A Helical Minibinder for Protein ninG

The surface this binder covers on Protein ninG is mostly helical, with a few loop residues alongside. It is rich in arginine, with aromatic and aliphatic side chains among the charges. Our 86-residue minibinder lays two helices across it. All the structures and binding outcomes here come from computation, and none has been measured.

The target sequence: MKRRRESEKEGRQRRRAKRESFKTKAQWDKEAQSAFNRYIRIRDEGKSCVSCGSPLIGKSNYLTGSAIDASHYRSRGAASHLKFNVFNVHSACTRCNRQLSGNAVEYRIHLIERIGLDRVERLEADNEPRRFDIPYLQRIKSIFTRRARALEKRRARHQEAA

The starting binder: MKNEKLTKEEKKLFAKGESALEDAFKSVLSLLEALKKLKKAGLVSPEDYEAFNSRLDNIFNDVDDAMLYFLDVEDEAKERAAAKNQ

Predicted starting complex, target first:
Amino acid sequence: MKRRRESEKEGRQRRRAKRESFKTKAQWDKEAQSAFNRYIRIRDEGKSCVSCGSPLIGKSNYLTGSAIDASHYRSRGAASHLKFNVFNVHSACTRCNRQLSGNAVEYRIHLIERIGLDRVERLEADNEPRRFDIPYLQRIKSIFTRRARALEKRRARHQEAA
Amino acid sequence: MKNEKLTKEEKKLFAKGESALEDAFKSVLSLLEALKKLKKAGLVSPEDYEAFNSRLDNIFNDVDDAMLYFLDVEDEAKERAAAKNQ
């Protein structure tokens, strides 16, 4: 009885470890991007959509997922080296994030207001390639998970004080 | 173990940088909270609040960006240490 249960527990643990050893760079990249994007949405809470300027307050829908996305100024496809750059990524409504090139001018106008023309120009000029290996992606996931938690705690304390 | 291949000074640099950036992150959060309270109290105009908040947001993001830079420095140091051991 007890020996059988311990063997089954060890079996489940070995199967989990095997599945995690099968995680590809792409799977780790997805997890790192998910943690980073969650951080961006929390960081930008209370701000308007960077693309259209519409309020983002209270936008969540279980049928369509989050109504708020982490939107890249320079897209991941065109500028993968900037996908973890906190100045390149801002919250936008899901509709605007799905509308591709049509909102680029408005995005840039609002981006300049948020981070300044000099930093926007540096983002536009930055074509230095970067490669993200698995240990780096794991650290990205860890860092931005912690950052998101710290921001959530801060907001809880702020609401209590208010 | 990659940390075993870093020099003591390189390990100390990364540990010091990460610790300082964690402290800076906490300080920026505290400053953003104080700015919100100052605006609510009427001690900062709405225009000055937005200009100040924008500057602090950039400092906040620079702290995060600097952390990512230290990760790049660590990766370079690990590669240098690995090459030396061959």

Each variant is built on the best design so far, the template, and compared with it. Swaps are always in the binder, and they come in groups, so they share any credit or blame.

Problem. Say what F25Y with L71I does to the interaction with the target.

Solution. It is predicted to tighten it. On the first helix, Y25 rests against the target's R147 as phenylalanine did. On the second, I71 keeps the target's Y136 and R139 but leaves I143. Elsewhere, binder E33 gains a salt bridge to target R157, and binder N58 a hydrogen bond to the backbone of target R114. The swapped residues' own contacts do not explain the gain. This variant becomes the template.

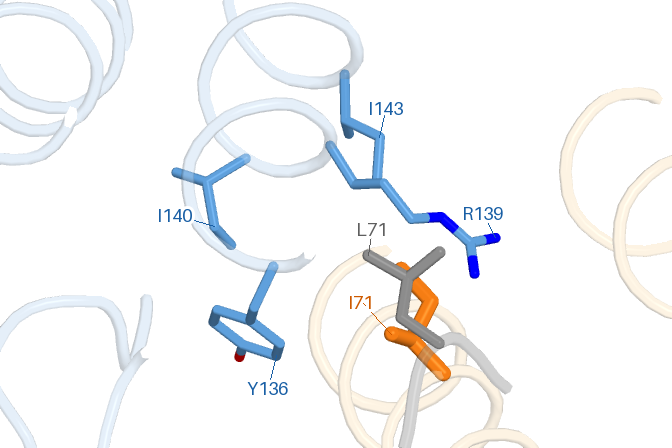
L71I beside target Y136, R139, I140 and I143, with the old side chain gray, the new one orange and target residues blue. Throughout, dashed lines are the polar contacts of just the one model drawn; a bond that most other predictions lack is treated as absent in the text.

Problem. Hypothetically, would K36S, D57V and I71E make this binder worse or better?

Solution. Far worse, by prediction, and no reliable pose emerges. In the template, binder K36 touches target H158, D57 forms a salt bridge with target K47, and I71 lies against target Y136 and R139. Removing a charge pair while putting a carboxylate into a hydrophobic contact is plausibly costly. The template stays.

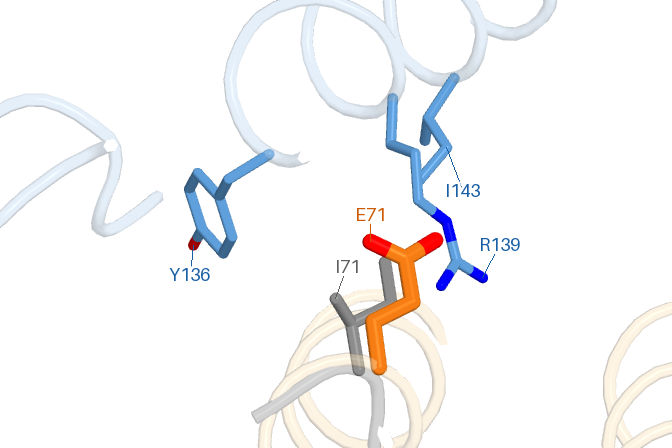
I71E with target Y136, R139 and I143, the variant laid onto the template's pose.

Problem. Is the E22A, N58H, N61R variant predicted to be the better binder?

Solution. No, it is predicted to be much worse, and its placement is uncertain. Alanine cannot keep E22's salt bridges to target R146 and R147. The template's N58 bonds to the backbone of target R114, and its N61 to target R43. An arginine at 61 would bring bulk and like charge to R43, a likely penalty. We keep the template.

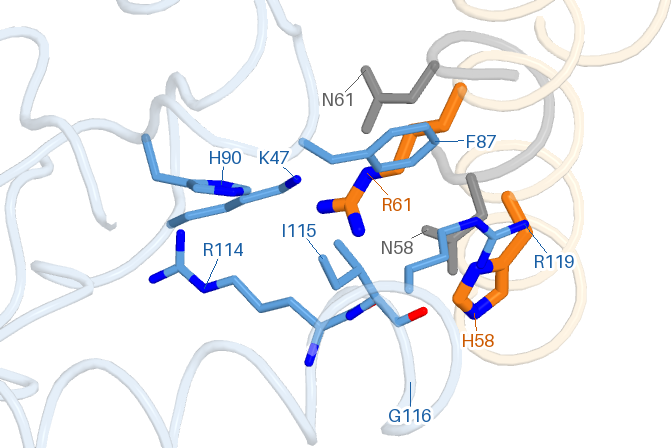
N61R and N58H near target K47, F87, R114 and R119, the variant laid onto the template's pose.

Problem. Is it correct to say that the S30D, D65Q, D75L variant outperforms the template?

Solution. Yes, it does in the prediction. S30 had no steady partner, whereas D30 forms a salt bridge with target R154. D65 touched target F87, and the longer, neutral Q65 spreads over N85, V86 and F87. D75 only grazed target Y136, while L75 settles against P135 and Y136. The inference is that acid belongs beside arginine and uncharged side chains beside these rings. All three swaps are carried forward.

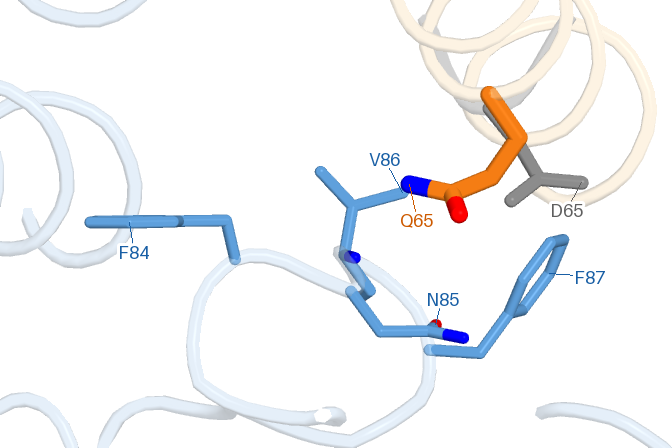
D65Q beside target F84, N85, V86 and F87.

Problem. Are D57S, N61R and I71E tolerated without loss of affinity?

Solution. No, predicted affinity falls, and the binder takes a different pose. Positions 57 and 61 leave target K47 and R43 for the neighborhood of H158. Position 71 leaves target Y136, R139 and I143 for a backbone hydrogen bond with R147. The original arrangement apparently cannot accommodate this combination, and the template stands.

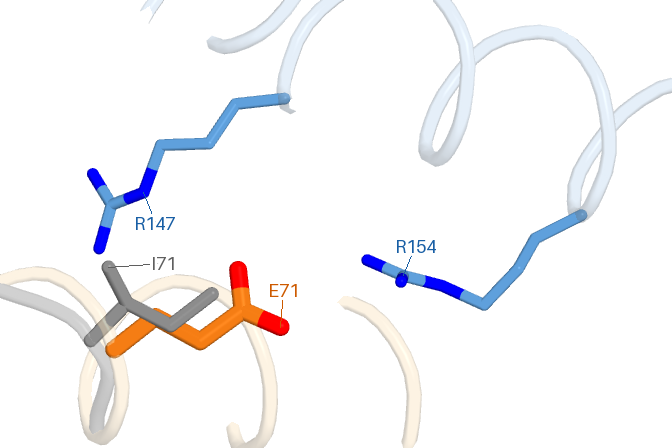
I71E with target R147 and R154, the template laid onto the variant's pose.

Problem. Could you tell me whether E22R with D64G improves affinity?

Solution. No, computed affinity drops sharply. Binder E22 paired with target R146 and R147, while D64 paired with R147 and hydrogen bonded to target Y39. Neither replacement finds a steady partner, and the pose shifts. R147 has probably lost the acids that held it, and glycine may also weaken the binder's helix. The template is unchanged.

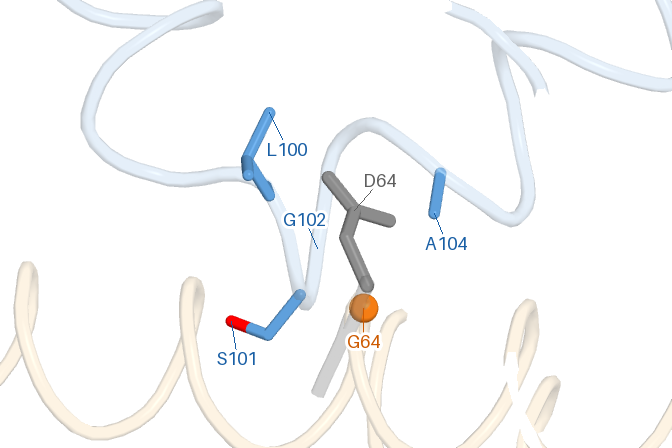
D64G with target L100, S101, G102 and A104, the template laid onto the variant's pose.

Problem. Say what L29Y, Q65F and E79R do to the interaction.

Solution. They are predicted to loosen it. Y29 meets the same target residues as leucine, L151 and R154. F65 keeps target N85 and F87 but loses V86. R79 reverses a charge, so it pairs with target D133 and faces like charge at R131. The rigid rings may fit less well, though the contacts settle little. We leave these swaps behind.

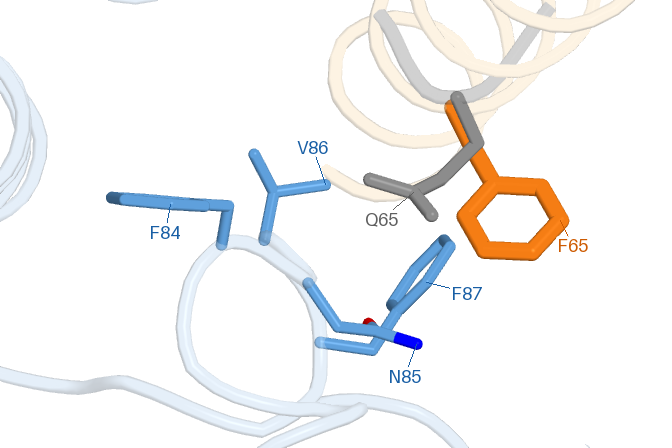
Q65F beside target F84, N85, V86 and F87.

Problem. Would E22Q, Y25F and L75M make the binder worse or better?

Solution. Much worse, the prediction says. Q22 merely brushes target R146 and R147, where glutamate made salt bridges. F25 still lies against R147 but lacks the hydroxyl that bonded to target Y39, and M75 keeps target P135 while losing Y136. Glutamine is nearly glutamate's shape, which makes the missing charge a leading suspect. The template holds.

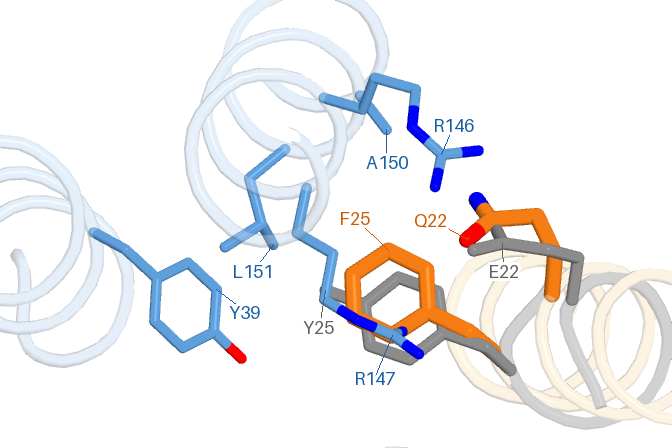
Y25F and E22Q among target Y39, R146, R147, A150 and L151.

Problem. Is the I71V, D72A variant predicted to be the better binder?

Solution. Yes, it is predicted to be better. V71 keeps target Y136 and R139 and gives up I143. A72 stays against Y136 without aspartate's salt bridge to target R130. Meanwhile binder Q65 bonds to the backbone of target F84, and the backbone of binder L68 bonds to Y136. Smaller side chains may let the second helix sit closer. This is our new template.

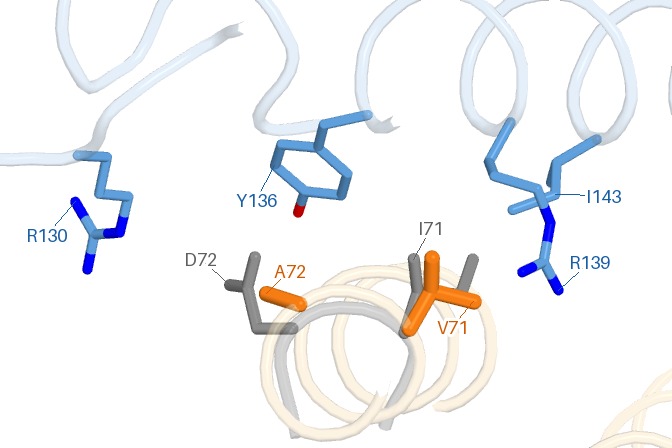
I71V and D72A near target R130, Y136, R139 and I143.

Problem. Is it fair to say that the Y25F, D57E, N58L variant outperforms the template?

Solution. No, predicted performance is on par. F25 stays on target R147, E57 preserves the salt bridge to target K47, and position 58 moves from target R119 to I115. Either acid seems able to serve K47. We retain the template.

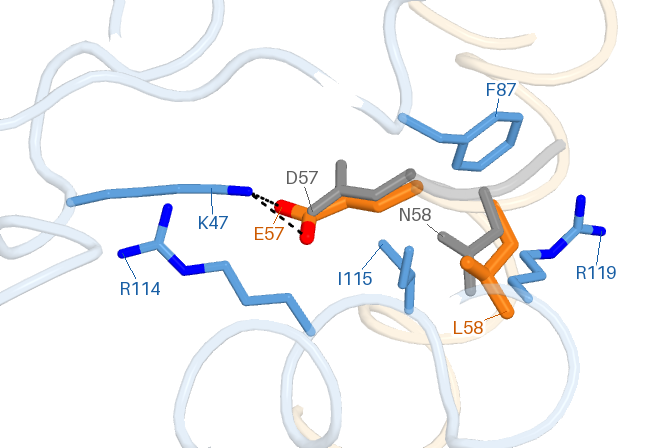
N58L and D57E near target K47, F87, R114, I115 and R119.

Problem. Are L29I, F60E and E79K tolerated without loss of affinity?

Solution. Yes, and modelled affinity even improves. I29 adds target A150 to leucine's contacts with L151 and R154. F60 leaned on target R43, whereas E60 hydrogen bonds to Y39. K79 gives up a salt bridge to target R131 but turns a repulsion from D133 into a pairing. Arginine paired there too in a variant predicted to be weaker, so that bridge alone guarantees nothing. All three swaps enter the template.

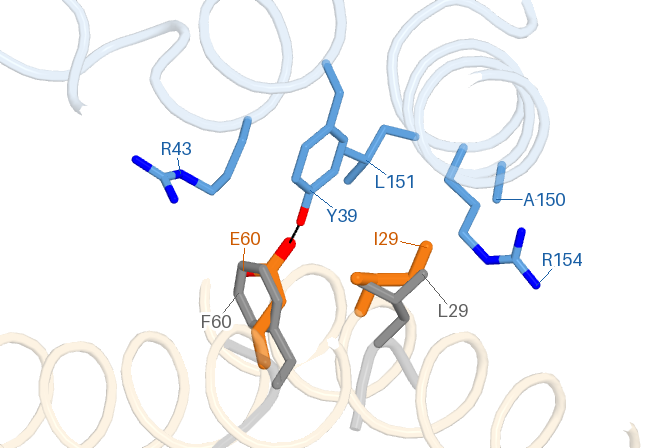
L29I and F60E with target Y39, R43, A150, L151 and R154.

Problem. Please tell me whether K26D with K79Y improves affinity.

Solution. No, predicted affinity is steady. D26 lies against target R154 as lysine did, with no salt bridge, and Y79 replaces the charge pair to target D133 with a hydrogen bond. An acid near an arginine evidently need not pair with it. The template stays.

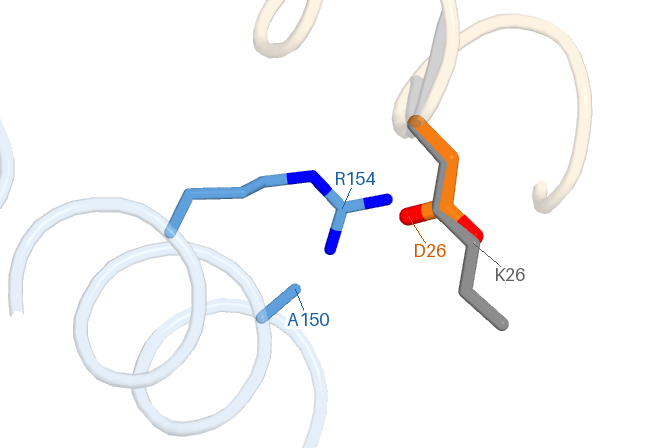
K26D beside target A150 and R154.

Problem. Say what N61L with L75Y does to the interaction.

Solution. It is predicted to loosen it greatly. L61 touches target R43, V86 and F87 but cannot make asparagine's hydrogen bond to R43. Y75 bonds to target D133 and keeps P135, yet leaves Y136, as methionine did. Either loss could be responsible. Neither swap is kept.

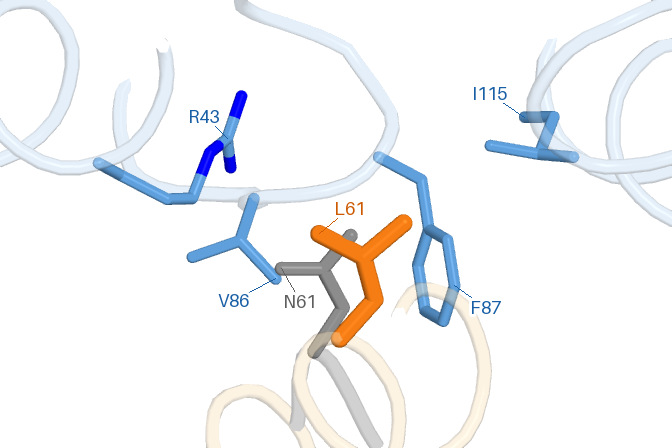
N61L among target R43, V86, F87 and I115.

Problem. Hypothetically, would N58V, E60Q and Q65N make binding worse or better?

Solution. Worse, as computed. V58 adds target F87 to its contact with R119, and Q60 retains the hydrogen bond to target Y39. The shorter N65 bonds to target N85 and the V86 backbone but no longer lies across N85, V86 and F87. Binder E18 also loses its salt bridge to target R146. Reduced coverage of the loop may contribute. The template remains.

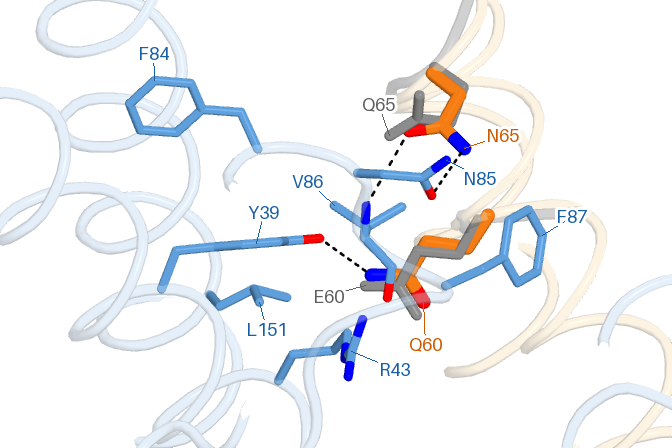
Q65N and E60Q with target Y39, R43, N85, V86 and F87.

Problem. Is the Y25F, Q65M variant predicted to be the better binder?

Solution. No, it is predicted to be comparable. F25 loses the hydrogen bond to target Y39 but rests against Y39, R147 and L151. M65 covers target N85, V86 and F87 like glutamine, without the backbone bond. Reach and flexibility seem to matter more at 65 than that bond. We stay with the template.

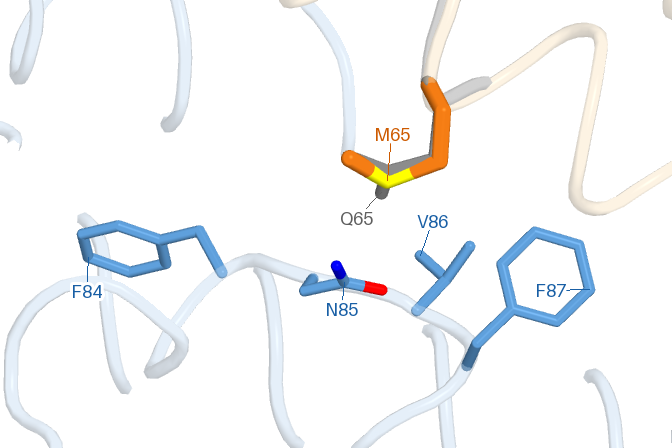
Q65M beside target F84, N85, V86 and F87.

Problem. Is it correct to say that the E22F, D57I variant outperforms the template?

Solution. No, it is predicted to underperform. F22 lies against target R146, R147 and A150 in place of glutamate's salt bridges, and I57 scarcely reaches target K47, aspartate's partner. Hydrophobic contact appears a poor substitute for charge pairing here. The template is retained.

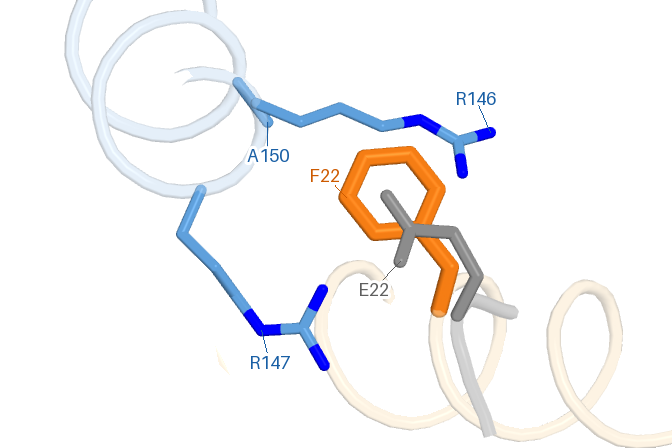
E22F beside target R146, R147 and A150.

The best design overall carries F25Y, L29I, S30D, F60E, D65Q, L71V, D72A, D75L and E79K. It is predicted to bind far better than the start, with a confidently modelled interface.

Its sequence: MKNEKLTKEEKKLFAKGESALEDAYKSVIDLLEALKKLKKAGLVSPEDYEAFNSRLDNIENDVDQAMLYFVAVELEAKKRAAAKNQ

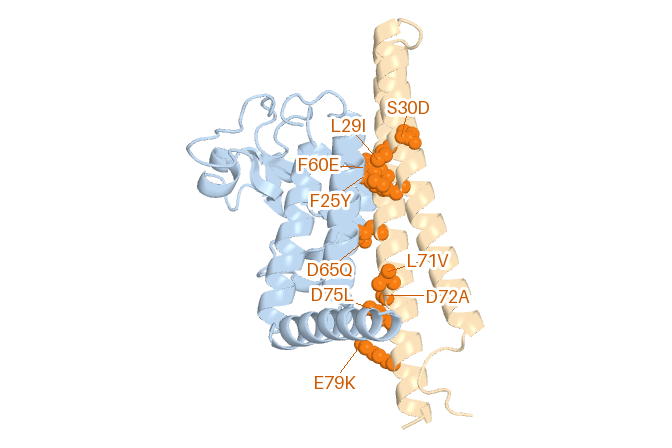
The final complex, with the target pale blue, the binder pale orange and side chains that differ from the start as orange spheres.

What does this target want? With the caution that no swap is tested alone, the predictions favor acids facing its basic residues: binder E22 and D64 at target R147, E22 also at R146, either acid at 57 for K47, and D30 for R154. They favor hydrogen bonds from binder N61 to target R43 and from E60 and D64 to Y39, with tyrosine or phenylalanine at 25 and an aliphatic side chain at 29. The target's loop from N85 to F87 suits a long, flexible, neutral residue at 65, and its P135 and Y136 patch suits compact hydrophobic ones: V71, A72 and L75. Binder positions 26 and 79 appear more forgiving.

The predictions argue against removing the acid at 22, 57 or 64, replacing N61 with arginine or leucine, putting glutamate at 71, or choosing residues at 65 and 75 that lose their hold on the target's loop and on Y136.